Mutating a minibinder against a Bacteroidota DNA repair protein

The target is a DNA repair protein from Bacteroidota, or possibly one domain of it: MENSFYQLAEIEISYKPKFKSVERPQIDSANKAYQVLINNWDLNKIELVEEFKIILLNRRNRVLGIVNISQGGMSGTIADPKIIFAVALKACASGIILSHSHPSGESSPSEADIKLTRKLTEAGKLLDLQILDHIIVCSDGYYSFMDEGMI

The starting binder is a 90-residue minibinder: SSFDDDLDDFVVEILARMLIRYARRTADSGESDEEKAEKIMFLIFLFFKGDDDEPTESEIESGRRIAYLVLSGEANPEEIKEALREFANN

Co-folded model of the target and the binder:
Amino acid sequence: MENSFYQLAEIEISYKPKFKSVERPQIDSANKAYQVLINNWDLNKIELVEEFKIILLNRRNRVLGIVNISQGGMSGTIADPKIIFAVALKACASGIILSHSHPSGESSPSEADIKLTRKLTEAGKLLDLQILDHIIVCSDGYYSFMDEGMI
Amino acid sequence: SSFDDDLDDFVVEILARMLIRYARRTADSGESDEEKAEKIMFLIFLFFKGDDDEPTESEIESGRRIAYLVLSGEANPEEIKEALREFANN
């Protein structure tokens, strides 16, 4: 019950730690983050449905879990900031990696992606919940906001 | 429903705690109270208002009132939570 998350209309939120604390992967690069994400992504849906997920990290950048924030359906709302930060705080995370898939295979961020990333990054600074990166995930590659200097 | 009420209470609790922590952490930062209030208002609007909607004059006044309540150091956490609940119900 304590780790249960709400399901809203066309948005499904779940928190499911995949790792024991001893074997939690440490994220030290965008490529490492992408590997963790793609290995935990439903590849049957990656080319069909836009999904928004976050990686929750501890102070040593080890993965606490991967959380599904939303999937396609509600136009104009891909990710709800209050849910992202509430989940991160409930999990006692100190860092967050944002991610979402582009079913088209085009990894470039949209203007909406850029705008959301800026807001979440600024809020994270104020809340001492660092947004470390935003990874756009495609079946054959990724875009990293941090690697491209957008964070 | 009780599910929606639980989420709202959780969000209010977390935001109140974080605003108090922010005010405490920045007490000696050199920033003006106006600068801090703007950042607190940004967080309040991020949590409770739509992304692309301009806040109304009433929402701005309410958000500013809450921000200065937090910065005053005189409000206990329950007072801040109640003010946030009232804001969220607008």

All structures and binding effects here are computed predictions, not measurements.

What happens to binding when the binder carries leucine in place of Phe3, a first-helix residue that rests against target Tyr6?

Result: Binding probably stays level, and the starting design remains the parent. Leu3 finds no lasting partner on the target, which suggests that the aromatic contact is worth little.

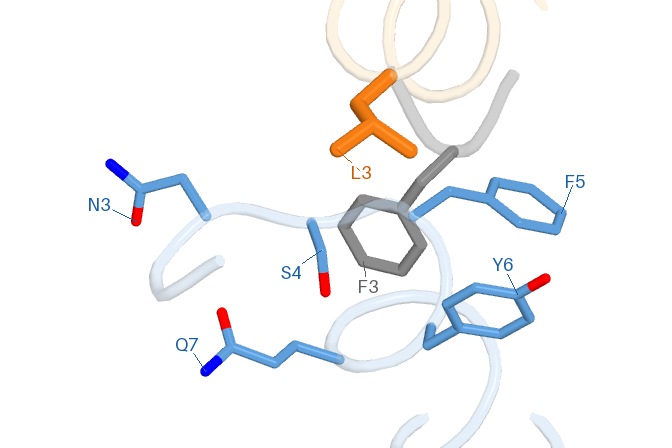
Leucine in place of Phe3 near target Tyr6, with the old side chain gray, the new one orange and target residues blue. In every panel, a dashed line is a polar contact in that particular model; some don't hold up in repeat predictions, and the text doesn't count them.

Would a candidate with phenylalanine in place of Leu7 and leucine in place of Ile14 bind better or worse? Both sit in the first helix, where Leu7 has no steady contact and Ile14 touches target Leu89.

Result: Better, by prediction, and this becomes the parent. Phe7 reaches target Leu8, Lys82 and Ile83, while Leu14 touches Ala86 as well as Leu89. Both plausibly bury more nonpolar surface, though their contributions cannot be separated.

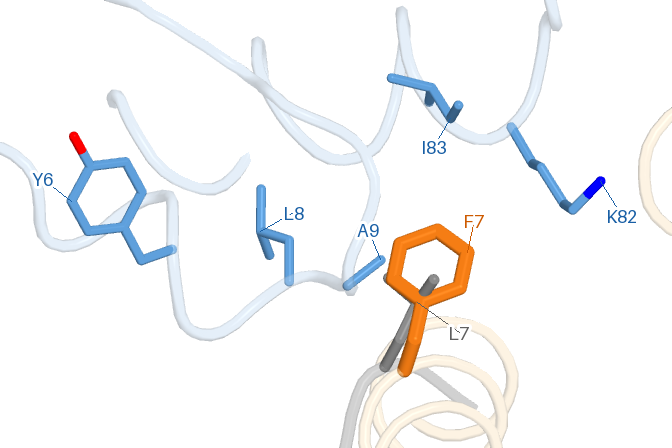
Phenylalanine in place of Leu7, with target Leu8, Lys82 and Ile83.

Does leucine in place of Asp51 favor binding or disfavor it? The aspartate, in the loop after the second helix, forms a salt bridge with target Lys119.

Result: Neither, the prediction suggests, so the parent stays. Leu51 lies against target Pro81, Leu116 and Lys119, with a backbone hydrogen bond to that lysine. Binder Leu46 also gains Lys119, while binder Tyr22 loses Leu126. The gains may simply offset the losses.

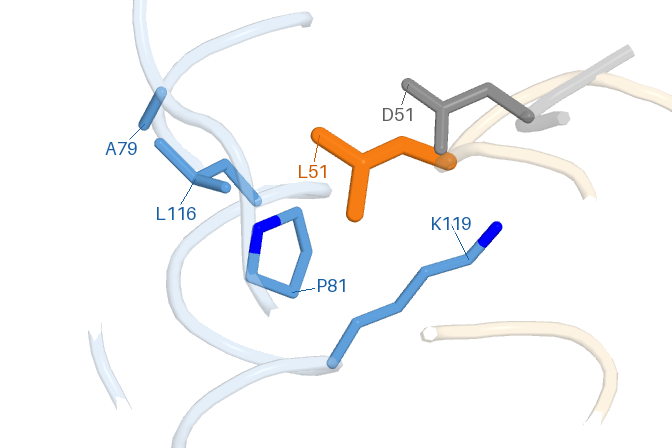
Leucine in place of Asp51, with target Pro81, Leu116 and Lys119.

In which direction do isoleucine in place of Phe3, lysine in place of Leu14 and valine in place of Phe47 push binding? In this parent, Phe3 touches target Glu10, Leu14 meets Ala86 and Leu89, and Phe47, in the second helix, covers Lys82, Phe85 and Leu127.

Result: Downward, as modelled, and the parent is kept. Ile3 has no steady contact, Lys14 retains only target Leu89, and Val47 only Lys82. The binder shifts, and its Arg25 trades a hydrogen bond to the target's Leu126 backbone for a salt bridge with Asp128. Adding charge and removing a large ring on a greasy surface could each be costly.

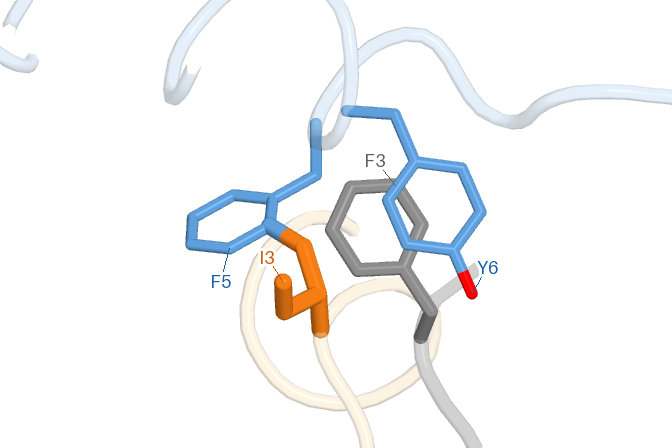
Isoleucine in place of Phe3 near target Phe5 and Tyr6, with the old binder laid onto the new pose.

What happens with serine in place of Asp51, the salt-bridge partner of target Lys119?

Result: Predicted binding holds level, and the parent is unchanged. Ser51 makes no steady contact, so the salt bridge seems dispensable, perhaps because water competes for both charges.

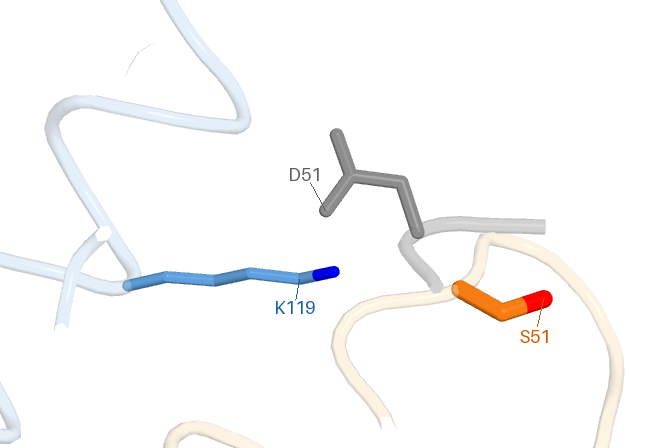
Serine in place of Asp51, with target Lys119.

Would leucine in place of Met18, arginine in place of Lys39 and asparagine in place of Leu46 make a better or worse binder? Met18, in the first helix, touches target Leu89 and Leu127. In the second helix, Lys39 meets Leu126 and Leu46 meets Pro81.

Result: Far worse in the prediction, and the candidate is dropped. It has no reliable placement on the target, so contacts cannot explain the loss. A polar asparagine against the proline ring is one suspect, but any of the mutations could be responsible.

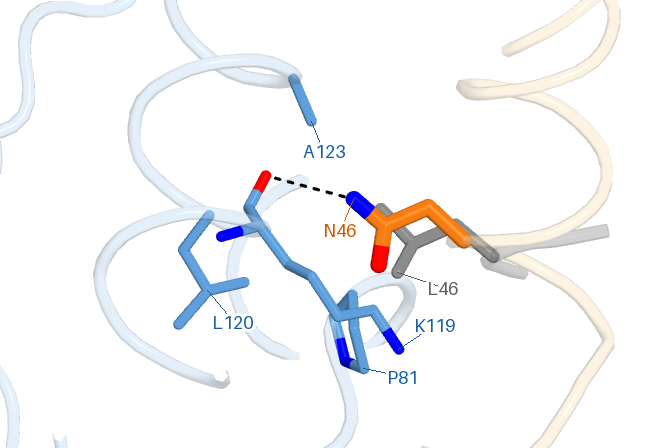
Asparagine in place of Leu46, with target Pro81, Lys119, Leu120 and Ala123.

Do lysine in place of Leu14 and methionine in place of Phe42 favor binding? Leu14 contacts target Ala86 and Leu89, and Phe42, in the second helix, spans Glu122, Ala123 and Leu126.

Result: They are predicted to disfavor it, so the parent stands. Lys14 keeps only target Leu89, and Met42 only Glu122. The binder shifts again, its Met18 losing Leu89 and its Arg25 switching to Asp128. Both shifted candidates share Lys14, which casts suspicion on it, although losing a broad aromatic face may also hurt.

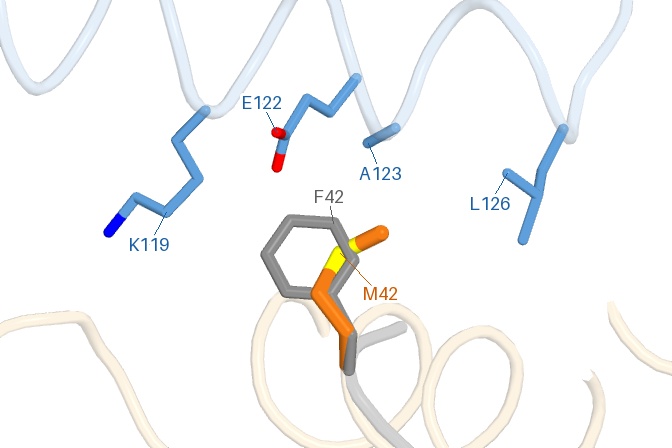
Methionine in place of Phe42, with target Glu122, Ala123 and Leu126.

Which way does glutamine in place of Met18 push binding? The methionine lies against target Leu89 and Leu127.

Result: Upward, according to the prediction, giving a new parent. Gln18 touches the same leucines, so the contacts do not explain the gain. Possibly the site is partly exposed, letting the glutamine's carbon chain meet the leucines while its amide faces water.

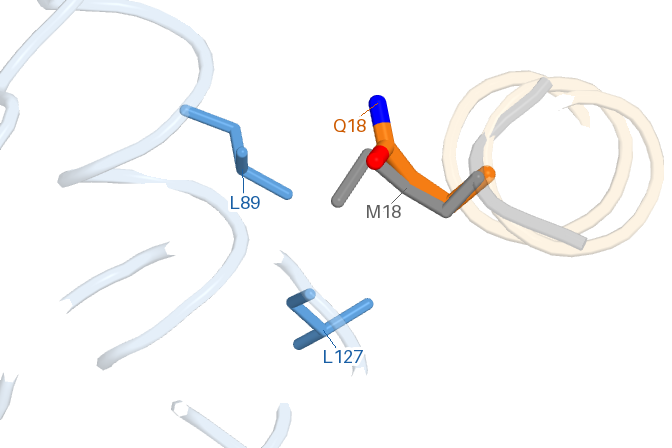
Glutamine in place of Met18, with target Leu89 and Leu127.

What happens with methionine in place of Leu43, which sits in the second helix against target Ala123, Leu126 and Leu127?

Result: Binding probably deteriorates, and the mutation is discarded. Met43 keeps those partners, although binder Phe7 loses target Lys82. Leucine's compact, branched shape may fit here better than a longer, more flexible chain.

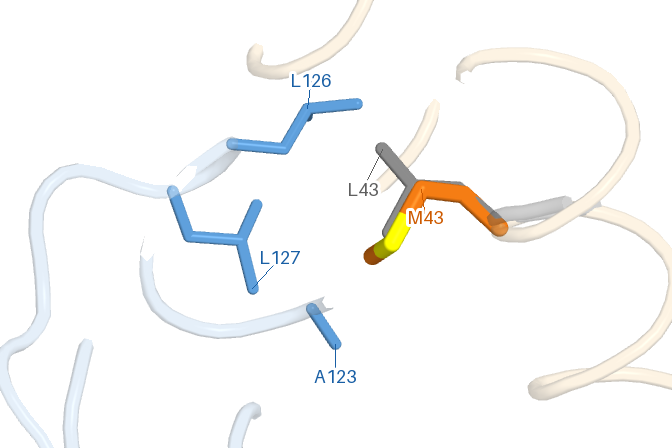
Methionine in place of Leu43, with target Ala123, Leu126 and Leu127.

Would valine in place of Ala37, leucine in place of Asp51 and valine in place of Ser62 bind better or worse? These lie in the second helix, the following loop and the third helix, and none has a steady target contact in this parent.

Result: Neither; predicted binding is about the same, and the parent stays. The valines remain out of contact. The binder shifts, and Leu51 again meets target Pro81, Leu116 and Lys119, with its backbone hydrogen bond. Extra contacts do not guarantee a predicted gain.

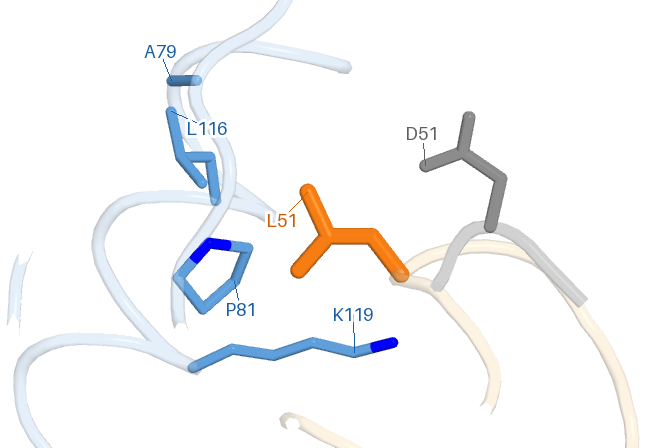
Leucine in place of Asp51, with target Ala79, Pro81, Leu116 and Lys119.

Do asparagine in place of Asp6, histidine in place of Gln18 and tryptophan in place of Leu43 favor binding? Asp6, in the first helix, only grazes target Ser4. Gln18 touches Leu89 and Leu127, and Leu43 touches Ala123, Leu126 and Leu127.

Result: They strongly disfavor predicted binding and are not kept. No dependable bound arrangement emerges. Tryptophan may be too bulky for a site where even methionine is unfavorable, but the other mutations are not cleared.

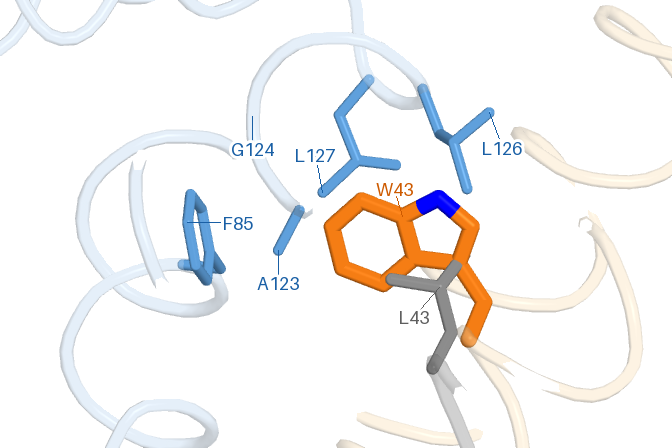
Tryptophan in place of Leu43, with target Phe85, Ala123, Leu126 and Leu127.

Where do asparagine in place of Asp6, serine in place of Leu43 and leucine in place of Phe47 push binding? Asp6 brushes target Ser4, Leu43 meets Ala123, Leu126 and Leu127, and Phe47 meets Lys82, Phe85 and Leu127.

Result: Sharply downward, as computed, leaving the parent in place. Asn6 has no steady contact, Ser43 retains only target Leu126, and Leu47 loses Leu127. Binder Lys39 and Phe42 also lose Leu126. Smaller side chains probably leave the hydrophobic center underfilled, and new polar links, from binder Asp8 to target Lys82 and binder Gln18 to the Leu127 backbone, do not compensate.

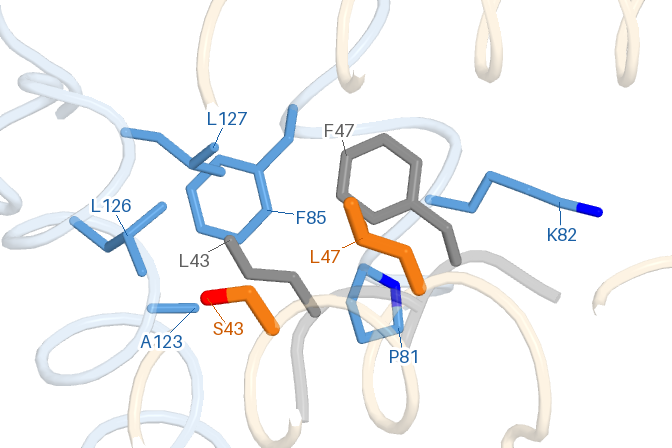
Leucine in place of Phe47 and serine in place of Leu43, with target Lys82, Phe85, Ala123, Leu126 and Leu127.

What happens with isoleucine in place of Asp6, which skims target Ser4, and aspartate in place of Leu14, which contacts Ala86 and Leu89?

Result: Binding probably weakens, so the parent is retained. Ile6 has no steady partner. Asp14 swaps its nonpolar contacts for a salt bridge with target Lys90, and binder Asp8 pairs with Lys82. Together with the lysine candidates, this suggests that position 14 prefers a hydrophobic residue to either charge.

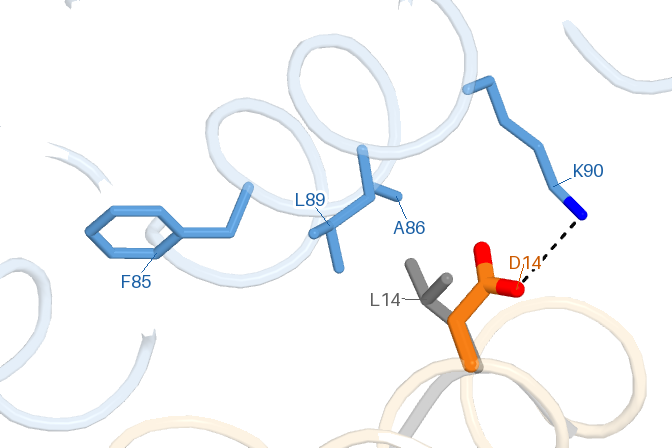
Aspartate in place of Leu14, with target Ala86, Leu89 and Lys90.

Would tyrosine in place of Phe3, leucine in place of Phe10 and leucine in place of Asp51 bind better or worse? Here Phe3 touches target Asn3, Phe10 in the first helix meets Leu8 and Lys90, and Asp51 has no steady contact.

Result: Better in the prediction, and all are carried forward. Tyr3 has no lasting contact, Leu10 keeps target Lys90, and Leu51 again lies against Pro81, Leu116 and Lys119 with its backbone hydrogen bond. Since earlier Leu51 candidates stay level, the gain may come from the other mutations or from the combination.

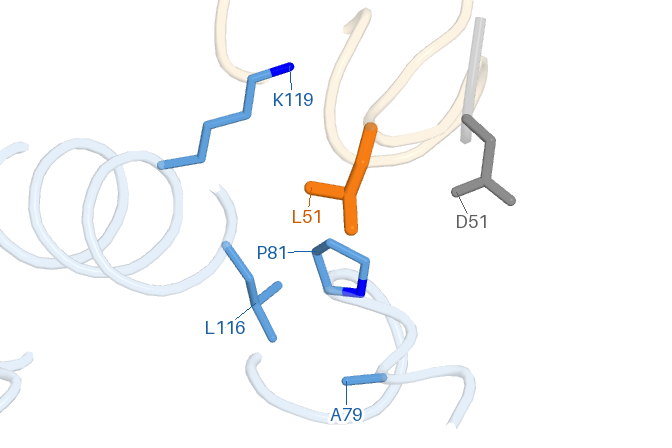
Leucine in place of Asp51, beside target Pro81, Leu116 and Lys119.

Do lysine in place of Ala27 and asparagine in place of Asp28 favor binding or disfavor it? Both lie in the loop after the first helix, without steady target contacts.

Result: Neither, it seems from the prediction, and the parent stays. Binder Tyr22 regains target Leu126, but the new residues remain clear of the target, which probably explains the lack of effect.

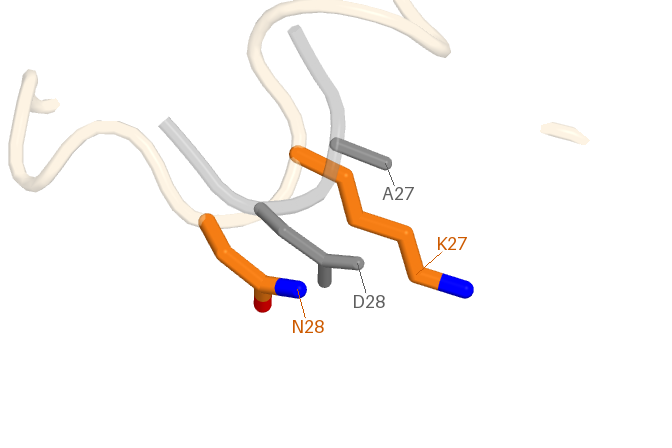
Lysine in place of Ala27 and asparagine in place of Asp28, with no target residue close enough to draw.

The best design carries the new residues Tyr3, Phe7, Leu10, Leu14, Gln18 and Leu51, and is predicted to bind far better than the start, with a confidently modelled interface: SSYDDDFDDLVVELLARQLIRYARRTADSGESDEEKAEKIMFLIFLFFKGLDDEPTESEIESGRRIAYLVLSGEANPEEIKEALREFANN

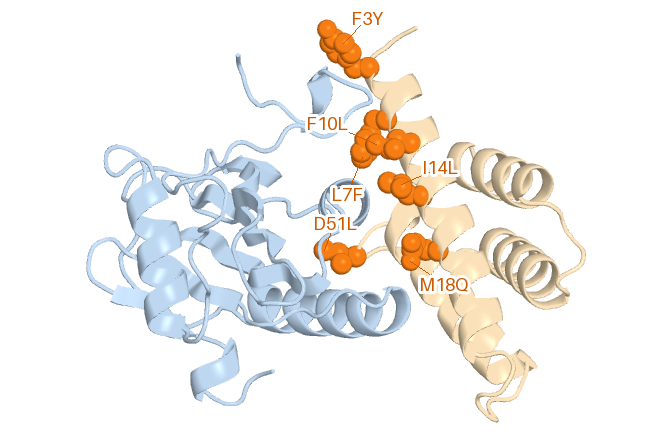
The final complex, with the target pale blue, the binder pale orange and side chains that differ from the start as orange spheres.

The predictions favor a binder that covers two helical stretches of the target, Pro81 to Lys90 and Lys115 to Leu127, with well-fitted nonpolar side chains. On the binder's second helix, that means Phe42, Leu43, Leu46 and Phe47, with the clearest evidence for leucine at 43, against target Ala123, Leu126 and Leu127. On the first helix, they favor aromatic Phe7 by target Lys82 and Ile83 together with Leu14 over Ala86 and Leu89, supported by Leu10 and Val11. Glutamine is preferred to methionine at 18.

Around the rim, binder Arg21 pairs with target Asp128, Arg25 hydrogen bonds to the Leu126 backbone, and Lys39 leans on that leucine. Binder positions 3 and 51 appear tolerant, and mutations away from the interface change little. The predictions argue against charge at 14, against shrinking or enlarging the central hydrophobic residues, and against trading nonpolar contact for salt bridges, although most of these warnings come from combined mutations.